# Side-chain replacements in a minibinder against a Bacilli reverse transcriptase

The target is a reverse transcriptase from Bacilli, possibly a single domain of it.

Target sequence: MNGNFEEIVKKINQITTGWINYYGISRMKKFIIETQKWLNHRLRQLIWKRWKKPKTKYKMLRKYGVNHDDAMKLANSRKGYWRLSRSEILQRAITKEKLTKWRLKDISLLYEQRYLKG

Starting binder sequence: NKDEKADLKAMNEFIKLSKEFASKQKDDKIYQKIVLGNMSVQVNAFIEPSAKTRYKIFQKGLKDVRAEIAAQ

Here is the predicted structure of the unmutated complex.
Amino acid sequence: MNGNFEEIVKKINQITTGWINYYGISRMKKFIIETQKWLNHRLRQLIWKRWKKPKTKYKMLRKYGVNHDDAMKLANSRKGYWRLSRSEILQRAITKEKLTKWRLKDISLLYEQRYLKG
Amino acid sequence: NKDEKADLKAMNEFIKLSKEFASKQKDDKIYQKIVLGNMSVQVNAFIEPSAKTRYKIFQKGLKDVRAEIAAQ
């Protein structure tokens, strides 16, 4: 991803780390898991929006292993950003593993570290 | 600049008010909702490159928190 995206992820990590440290709420594992899902979908929306044009969306979907038919279908879709971020196809292209590779901190892990170490 | 100043002021007001409101809640579900809102408003605003857009997001967050306070 480009340098602007890397800065966005760095700042998101600052927010989520501060949030976990400030609120430090024990016994909230289910809430934390759902919050992580929300964050992943929000990032998928951002990434999808940054590709802008259908041609770019198709190219990136193909790069991330989506077949021709699914990539064409999704790239030409008129669904809203939130619905697209939750689509099975986009989730297969922008996996949790890719988000981790792109330096998104896992807030579930931060939560466990906060309470398991203390 | 003027837009960056307005963004920073709205952000600080939102964070302060949402923290104060959260601290007064005894119901865990209400507390969790406010705490999630605190994070989600910041994340949504911060990924926007424009101070003007960030200001609008924080202003909406403030309006929503104030409405919830008034409803109690």
């Amino acid at each position: 991803m480009n340098g602007n995206f890397e800065e966005i992820v760095k700042k998101i990590n600052q927010i989520t780390t501060g949030w976990i440290n400030y609120y430090g709420i024990s016994r909230m594992k289910k809430f934390i898991i759902e919050t992580q899902k929300w964050l992943n979908h929000r990032l998928r929306q951002l990434i999808w929006k940054r590709w802008k044009k259908p041609k770019t969306k198709y190219k990136m979907l193909r790069k991330y292993g989506v077949n021709h038919d699914d990539a064409m279908k999704l790239a030409n879709s008129r669904k809203g950003y939130w619905r697209l971020s939750r689509s099975e196809i986009l989730q297969r292209a922008i996996t949790k593993e890719k988000l981790t590779k792109w330096r998104l901190k896992d807030i579930s892990l931060l939560y466990e570290q906060r309470y398991l170490k203390g | 600049n003027k837009d960056e100043k307005a963004d920073l002021k709205a952000m600080n007001e939102f964070i302060k008010l949402s923290k104060e409101f959260a601290s007064k809640q005894k119901d865990d579900k209400i507390y969790q909702k406010i705490v999630l809102g605190n994070m989600s408003v910041q994340v949504n605003a911060f990924i926007e490159p424009s101070a003007k857009t960030r200001y609008k997001i924080f202003q909406k967050g403030l309006k929503d928190v104030r409405a919830e306070i008034a409803a109690q």

All structures here are computed, so every effect on binding is a prediction rather than a measurement.

## K19L and I47V

Together, K19L and I47V leave the binder's predicted hold on the target looser than at the start. Binder Lys19, in helix 1, originally lies against target Tyr22, while Ile47, in helix 2, meets target Ile8, Ile12 and Leu46. The variant cannot be placed reliably on the target, so there are no new contacts to interpret, and neither replacement can be singled out. The starting design remains the current lead.

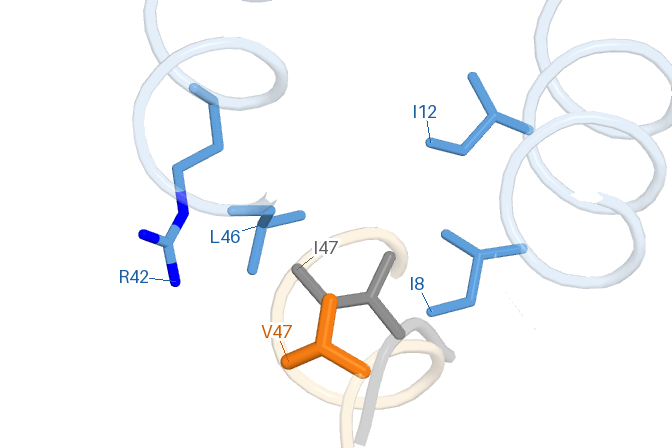
I47V with target Ile8, Ile12, Arg42 and Leu46, showing the old side chain in gray, the new one in orange and the target's residues in blue. Throughout, dashed lines are the polar contacts of just the one model drawn; some don't hold up in repeat predictions, and the text doesn't count them.

## V35A

Note on V35A: predicted binding goes up. Binder Val35, in helix 2, makes a backbone hydrogen bond to target Trp19 and rests against Trp19 and Tyr23. Alanine keeps all of this and adds target Phe31. Elsewhere, binder Lys19 gains a backbone hydrogen bond to target Tyr22, and binder Tyr31 and Asn38 reach target Met28 and Trp19, respectively. The smaller side chain may let the helix settle closer to these aromatic rings. V35A is carried forward.

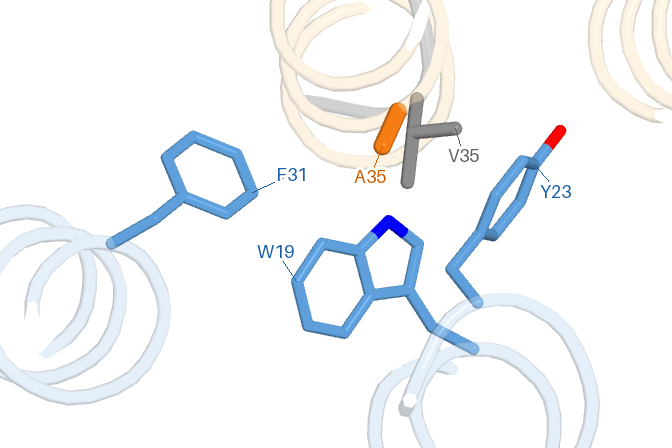
V35A with target Trp19, Tyr23 and Phe31.

## D28N and A35V

D28N and A35V on the binder: modeled binding is down against the current lead. In helix 2, Asp28 forms a salt bridge with target Arg27, whereas neutral asparagine finds no lasting partner. Valine keeps alanine's contacts, but binder Lys19 loses its backbone hydrogen bond to target Tyr22. Undoing the helpful V35A plausibly contributes, though the two effects are not separated here. Neither replacement is kept.

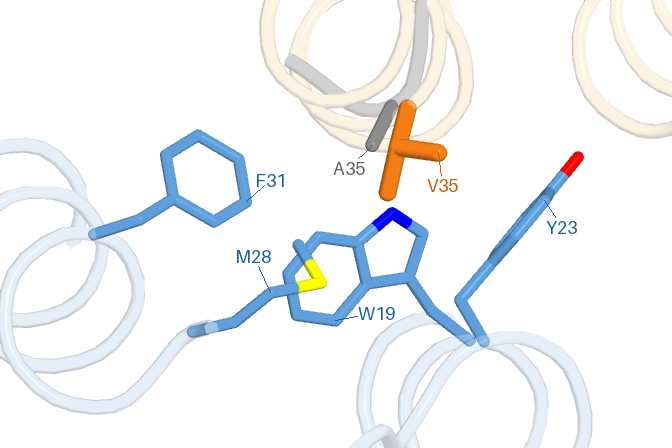
A35V with target Trp19, Tyr23, Met28 and Phe31.

## K19N and Q32W

Pairing K19N with Q32W is predicted to weaken binding. Binder Asn19 still touches target Tyr22, but trades the backbone hydrogen bond there for packing and a hydrogen bond with Tyr23. Trp32, in helix 2, keeps glutamine's contacts with target Met28 and Phe31 and adds a hydrogen bond to Thr35. However, binder Ala35 and Leu36 both lose target Phe31, perhaps displaced by the bulky indole. The current lead stands.

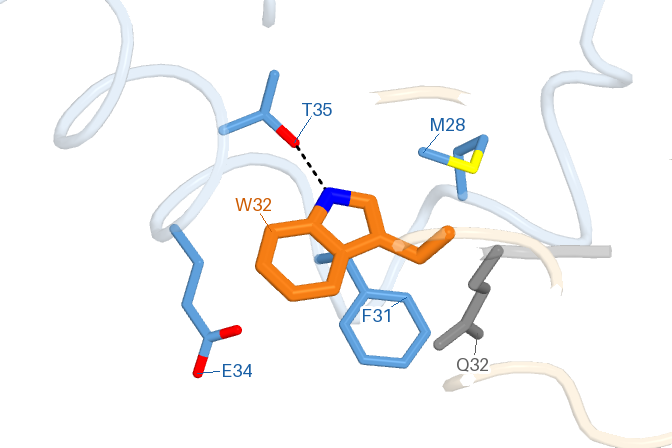
Q32W with target Met28, Phe31, Glu34 and Thr35.

## K19Q and I47A

As for K19Q with I47A, computed binding is essentially unaffected. Binder Gln19 reproduces lysine's packing and backbone hydrogen bond with target Tyr22, suggesting that this contact needs no positive charge. Ala47 still reaches target Leu46, as isoleucine does, although binder Val43 loses target Trp38. The pair is tolerated but not adopted.

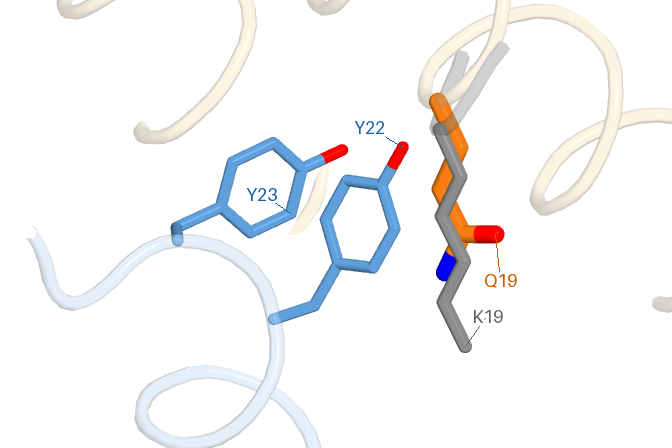
K19Q with target Tyr22 and Tyr23.

## N38M

With N38M, the binder is expected to bind far less avidly. Asn38, in helix 2, lies against target Trp19 and Tyr23 and forms a hydrogen bond to the latter. Methionine retains only the Tyr23 packing. Binder Lys19 also loses its hydrogen bond to target Tyr22, while binder Ala35 and Met39 part from target Phe31 and Trp38, respectively. The short amide probably helps position the whole helix, a job a flexible nonpolar chain does poorly. Asn38 stays.

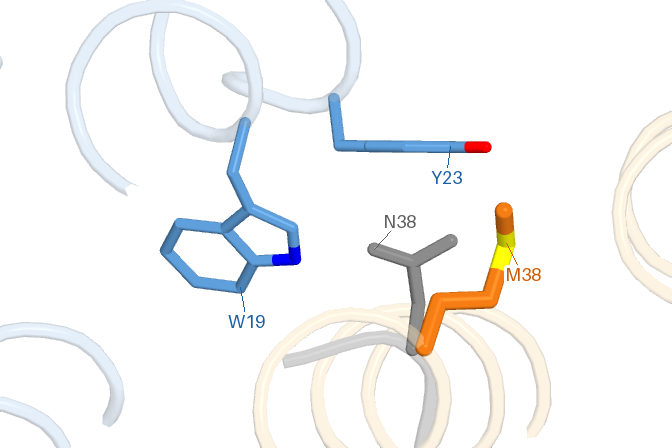
N38M with target Trp19 and Tyr23.

## D28E

D28E on the binder: predicted binding is about level with the current lead. Glutamate keeps the negative charge but is one methylene longer, and it only grazes target Arg27 where aspartate makes a salt bridge. That bridge seems to contribute little, as is common for ion pairs exposed to water. Asp28 is retained.

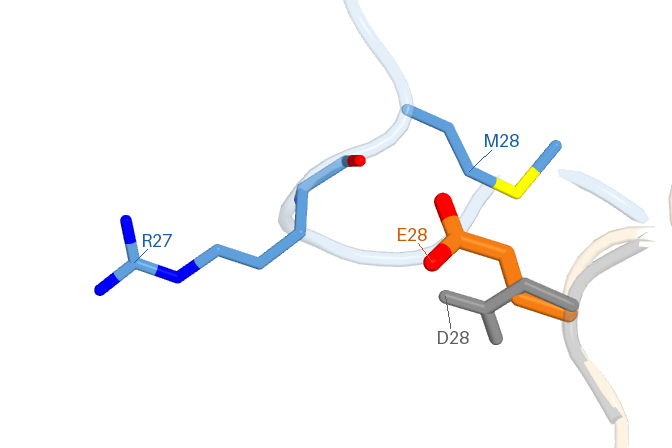
D28E with target Arg27 and Met28.

## D28F

D28F has no appreciable effect on modeled binding. The binder gives up the salt bridge to target Arg27 and sets a phenyl ring against target Ile25 and Met28, both in a loop. Meanwhile, binder Gln32 loses its own contact with Met28. The gains and losses may simply cancel, and the current lead is unchanged.

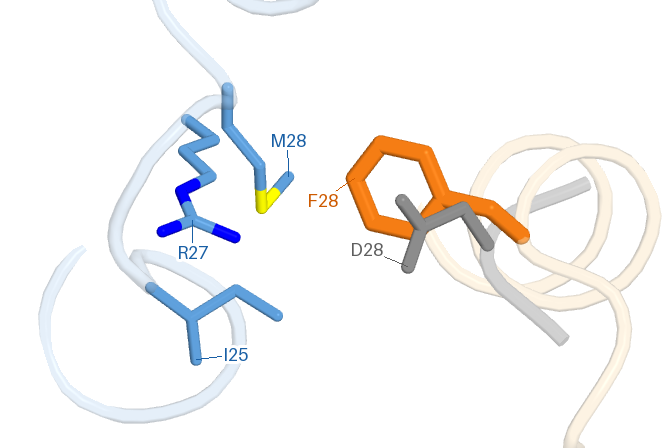
D28F with target Ile25, Arg27 and Met28.

## D7Y

On the matter of D7Y, predicted binding improves. Binder position 7 lies in helix 1, and neither aspartate nor tyrosine there touches the target consistently. The only contact change is that binder Tyr31 leaves target Ile25, so the interface does not explain the gain. An effect on the binder's own fold or charge is possible. D7Y joins the current lead.

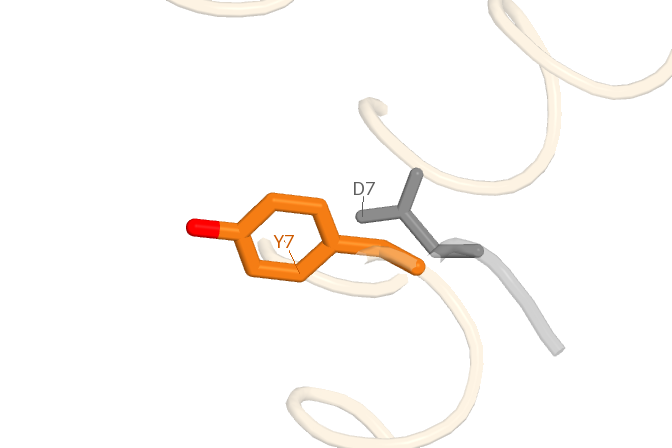
D7Y, with no target residue near enough to be drawn.

## S40F and V43L

With S40F and V43L, the predictions suggest the binder may well bind less avidly. Both sit in helix 2. Phe40 meets target Trp38, as serine already does, while Leu43 keeps valine's contact with Trp38 and exchanges target Leu39 for Ile12. Binder Tyr31 regains target Ile25. The contacts show no clear cause, though the added bulk may fit poorly around Trp38. Both replacements are dropped.

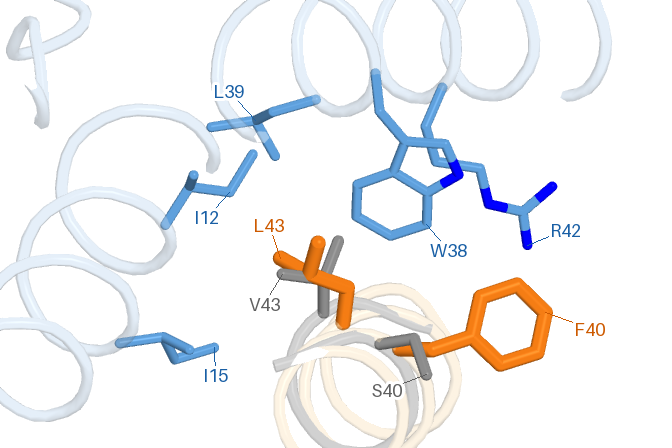
V43L and S40F with target Ile12, Ile15, Trp38, Leu39 and Arg42.

## L36F and F46A

L36F and F46A leave the computed hold on the target tighter than the current lead's. In helix 2, Phe36 keeps leucine's contact with target Phe31 and extends to Trp38. Farther along, Ala46 keeps target Lys11 but gives up Ile15, and binder Val43 and Ile47 pick up target Ile12 and Ile8, respectively. A ring spanning two aromatic residues could help, as could less bulk near the helix end. Neither is tested alone, and both are carried forward.

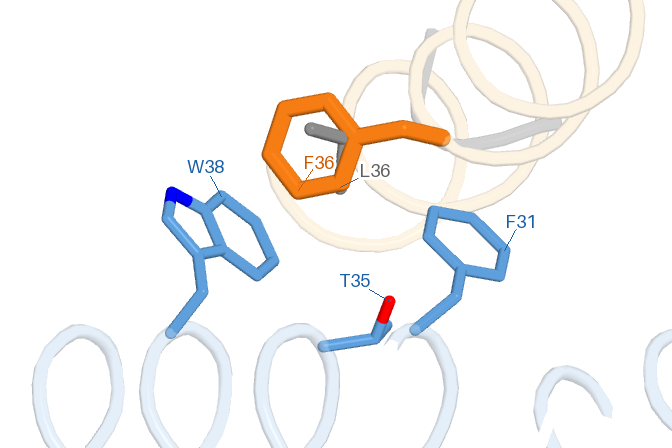
L36F with target Phe31, Thr35 and Trp38.

## K19R

Note on K19R: predicted binding stays about where it is. Arginine, long and positive like lysine, preserves the packing and backbone hydrogen bond with target Tyr22. Binder Val43 slips away from target Ile12 at no evident cost. The two side chains appear interchangeable in this setting, and the current lead keeps Lys19.

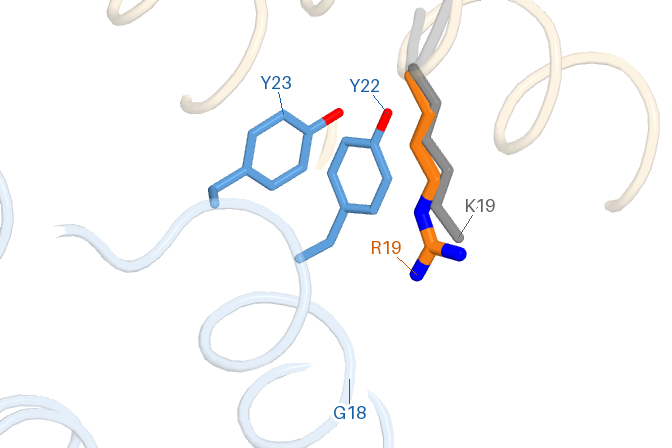
K19R with target Gly18, Tyr22 and Tyr23.

## A35W and P49S

A35W and P49S on the binder: computed binding falls below the current lead's. Trp35 keeps alanine's contacts with target Trp19 and Phe31 but touches Ile25 in place of Tyr23. Binder Lys19 loses its hydrogen bond to target Tyr22, and binder Tyr31 and Asn38 lose packing against target Tyr23 and Trp19, respectively. New contacts with target Thr35 and Arg42 evidently do not compensate.

Binder position 49, in a loop, has no stable target contact as proline or serine. Crowding at 35 is plausible, but losing proline could also loosen the loop. Neither replacement is kept.

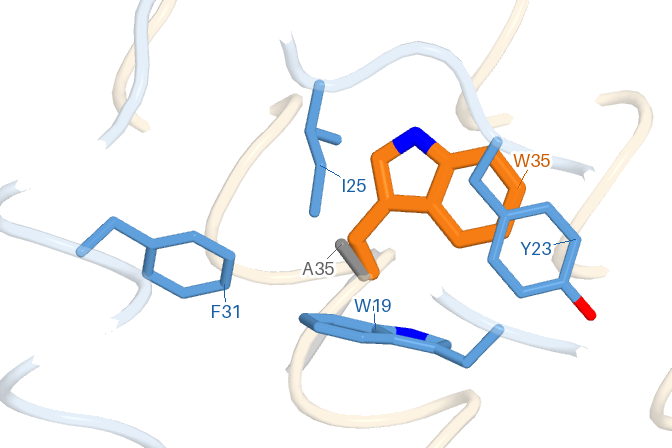
A35W with target Trp19, Tyr23, Ile25 and Phe31.

## A35V

A35V alone has little effect on predicted binding. Valine keeps alanine's contacts with target Trp19, Tyr23 and Phe31. Binder Lys19 loses its hydrogen bond to target Tyr22, and binder Tyr31 leaves target Tyr23 to bond with the backbone of Gly24. Binder Phe36 and Met39, however, gain target Thr35 and Trp38, respectively. These gains may explain why valine is tolerated here despite trailing alanine in the starting design. Ala35 stays.

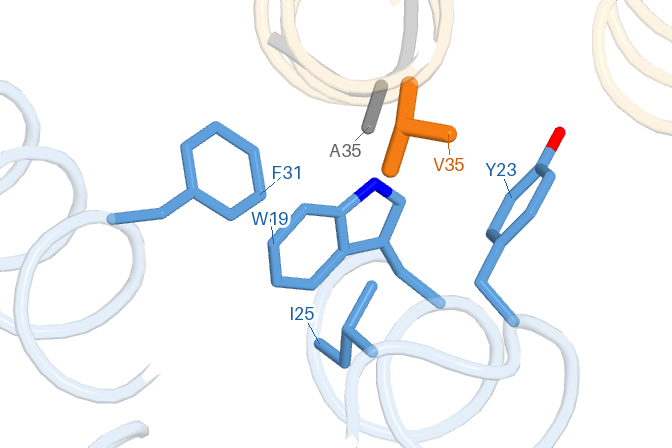
A35V with target Trp19, Tyr23, Ile25 and Phe31.

## Y7S and A22I

In the case of Y7S with A22I, modeled binding suffers. Both lie in helix 1. Ser7, like tyrosine, has no regular target partner, while Ile22 presses against target Tyr23, which alanine only brushes. Helix 2 gains contacts with target Ile15, Thr35 and Trp38, but binder Ala35 loses packing against target Trp19, and binder Lys19 its hydrogen bond to target Tyr22. Either crowding at 22 or removal of the helpful Tyr7 could be responsible. The pair is set aside.

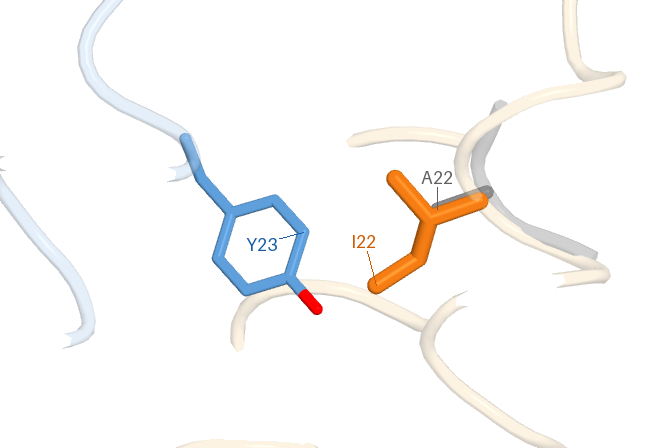
A22I with target Tyr23.

## S18A and P49A

With S18A and P49A, the binder is expected to bind less avidly. Position 18, in helix 1, only skims target Tyr23 before and after, and position 49 still lacks a consistent partner. Binder Ile47 shifts from target Ile8 to Arg42. These contacts explain little, though both variants that remove Pro49 fare worse, hinting that its rigidity matters. The current lead is retained.

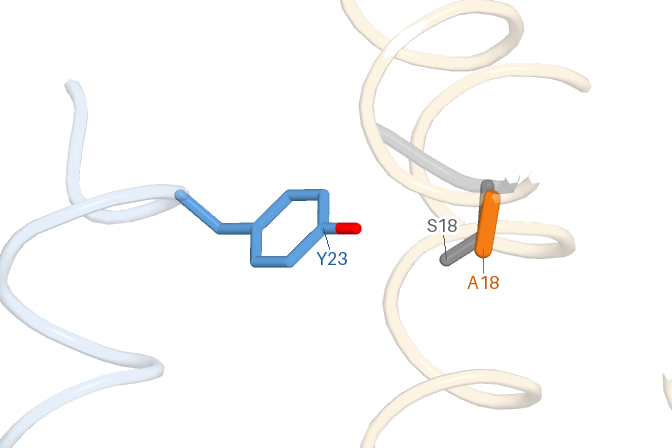
S18A with target Tyr23.

## K19R and D28K

K19R and D28K leave the predicted hold on the target tighter than the current lead's. Binder Arg19 keeps lysine's interactions with target Tyr22 and adds Tyr23. Asp28 has no persistent contact in the current lead, whereas Lys28 forms a hydrogen bond to the backbone of target Arg27. Binder Ala22 also settles against target Tyr23, while binder Val43 loses target Ile12.

Because K19R alone makes little difference to this same design, the gain probably comes from Lys28, alone or in concert with Arg19. Lysine's reach may let it find a backbone carbonyl while avoiding the positive side chain of Arg27. Both replacements are kept.

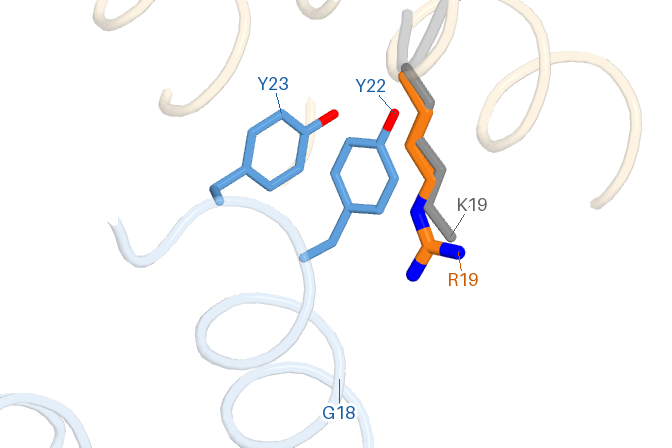
K19R with target Gly18, Tyr22 and Tyr23.

## The resulting design

The best design overall carries D7Y, K19R, D28K, V35A, L36F and F46A. Its predicted binding is far better than the starting design's, and its interface is modeled with confidence.

Final binder sequence: NKDEKAYLKAMNEFIKLSREFASKQKDKKIYQKIAFGNMSVQVNAAIEPSAKTRYKIFQKGLKDVRAEIAAQ

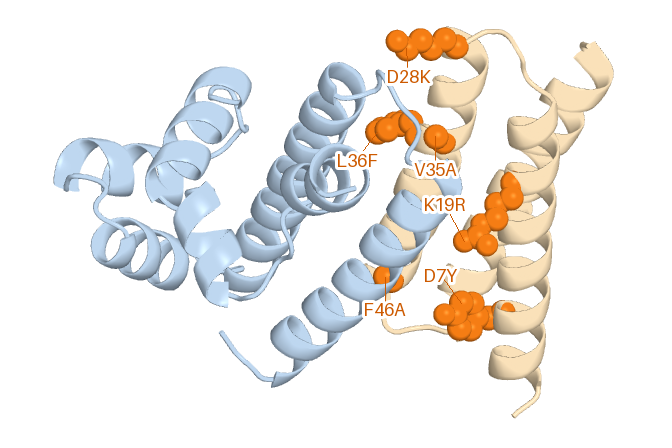
The whole final complex, with the target in pale blue, the binder in pale orange and the side chains that differ from the start as orange spheres.

## What this target wants from a binder

The predictions favor a helix laid across the target's aromatic residues Trp19, Tyr23, Phe31 and Trp38. The clearest preference is for asparagine at binder position 38, hydrogen-bonded to target Tyr23. Position 35 favors alanine, with valine tolerated in some settings. Binder Tyr31, Gln32 and Met39 supply the surrounding packing, and an aromatic Phe36 is favored in combination with a small Ala46. Toward the helix end, nonpolar Val43 and Ile47 cover target Leu39, Ile8 and Leu46, while binder Asn44 bonds to target Arg42.

Beside target Tyr22, long side chains at binder position 19 (lysine, arginine or glutamine) can preserve both packing and the backbone hydrogen bond. Position 28 accepts varied chemistry, with lysine favored alongside Arg19. Away from the interface, the predictions favor Tyr7 for reasons the contacts do not reveal.

They argue most strongly against methionine at 38. More tentatively, because the evidence comes from paired replacements, they disfavor tryptophan at 32 or 35, extra bulk at 22 or at 40 and 43 together, and the loss of Pro49. Several of those variants add contacts of their own while neighbors lose theirs, so a replacement is best judged by its modeled effect on the whole interface.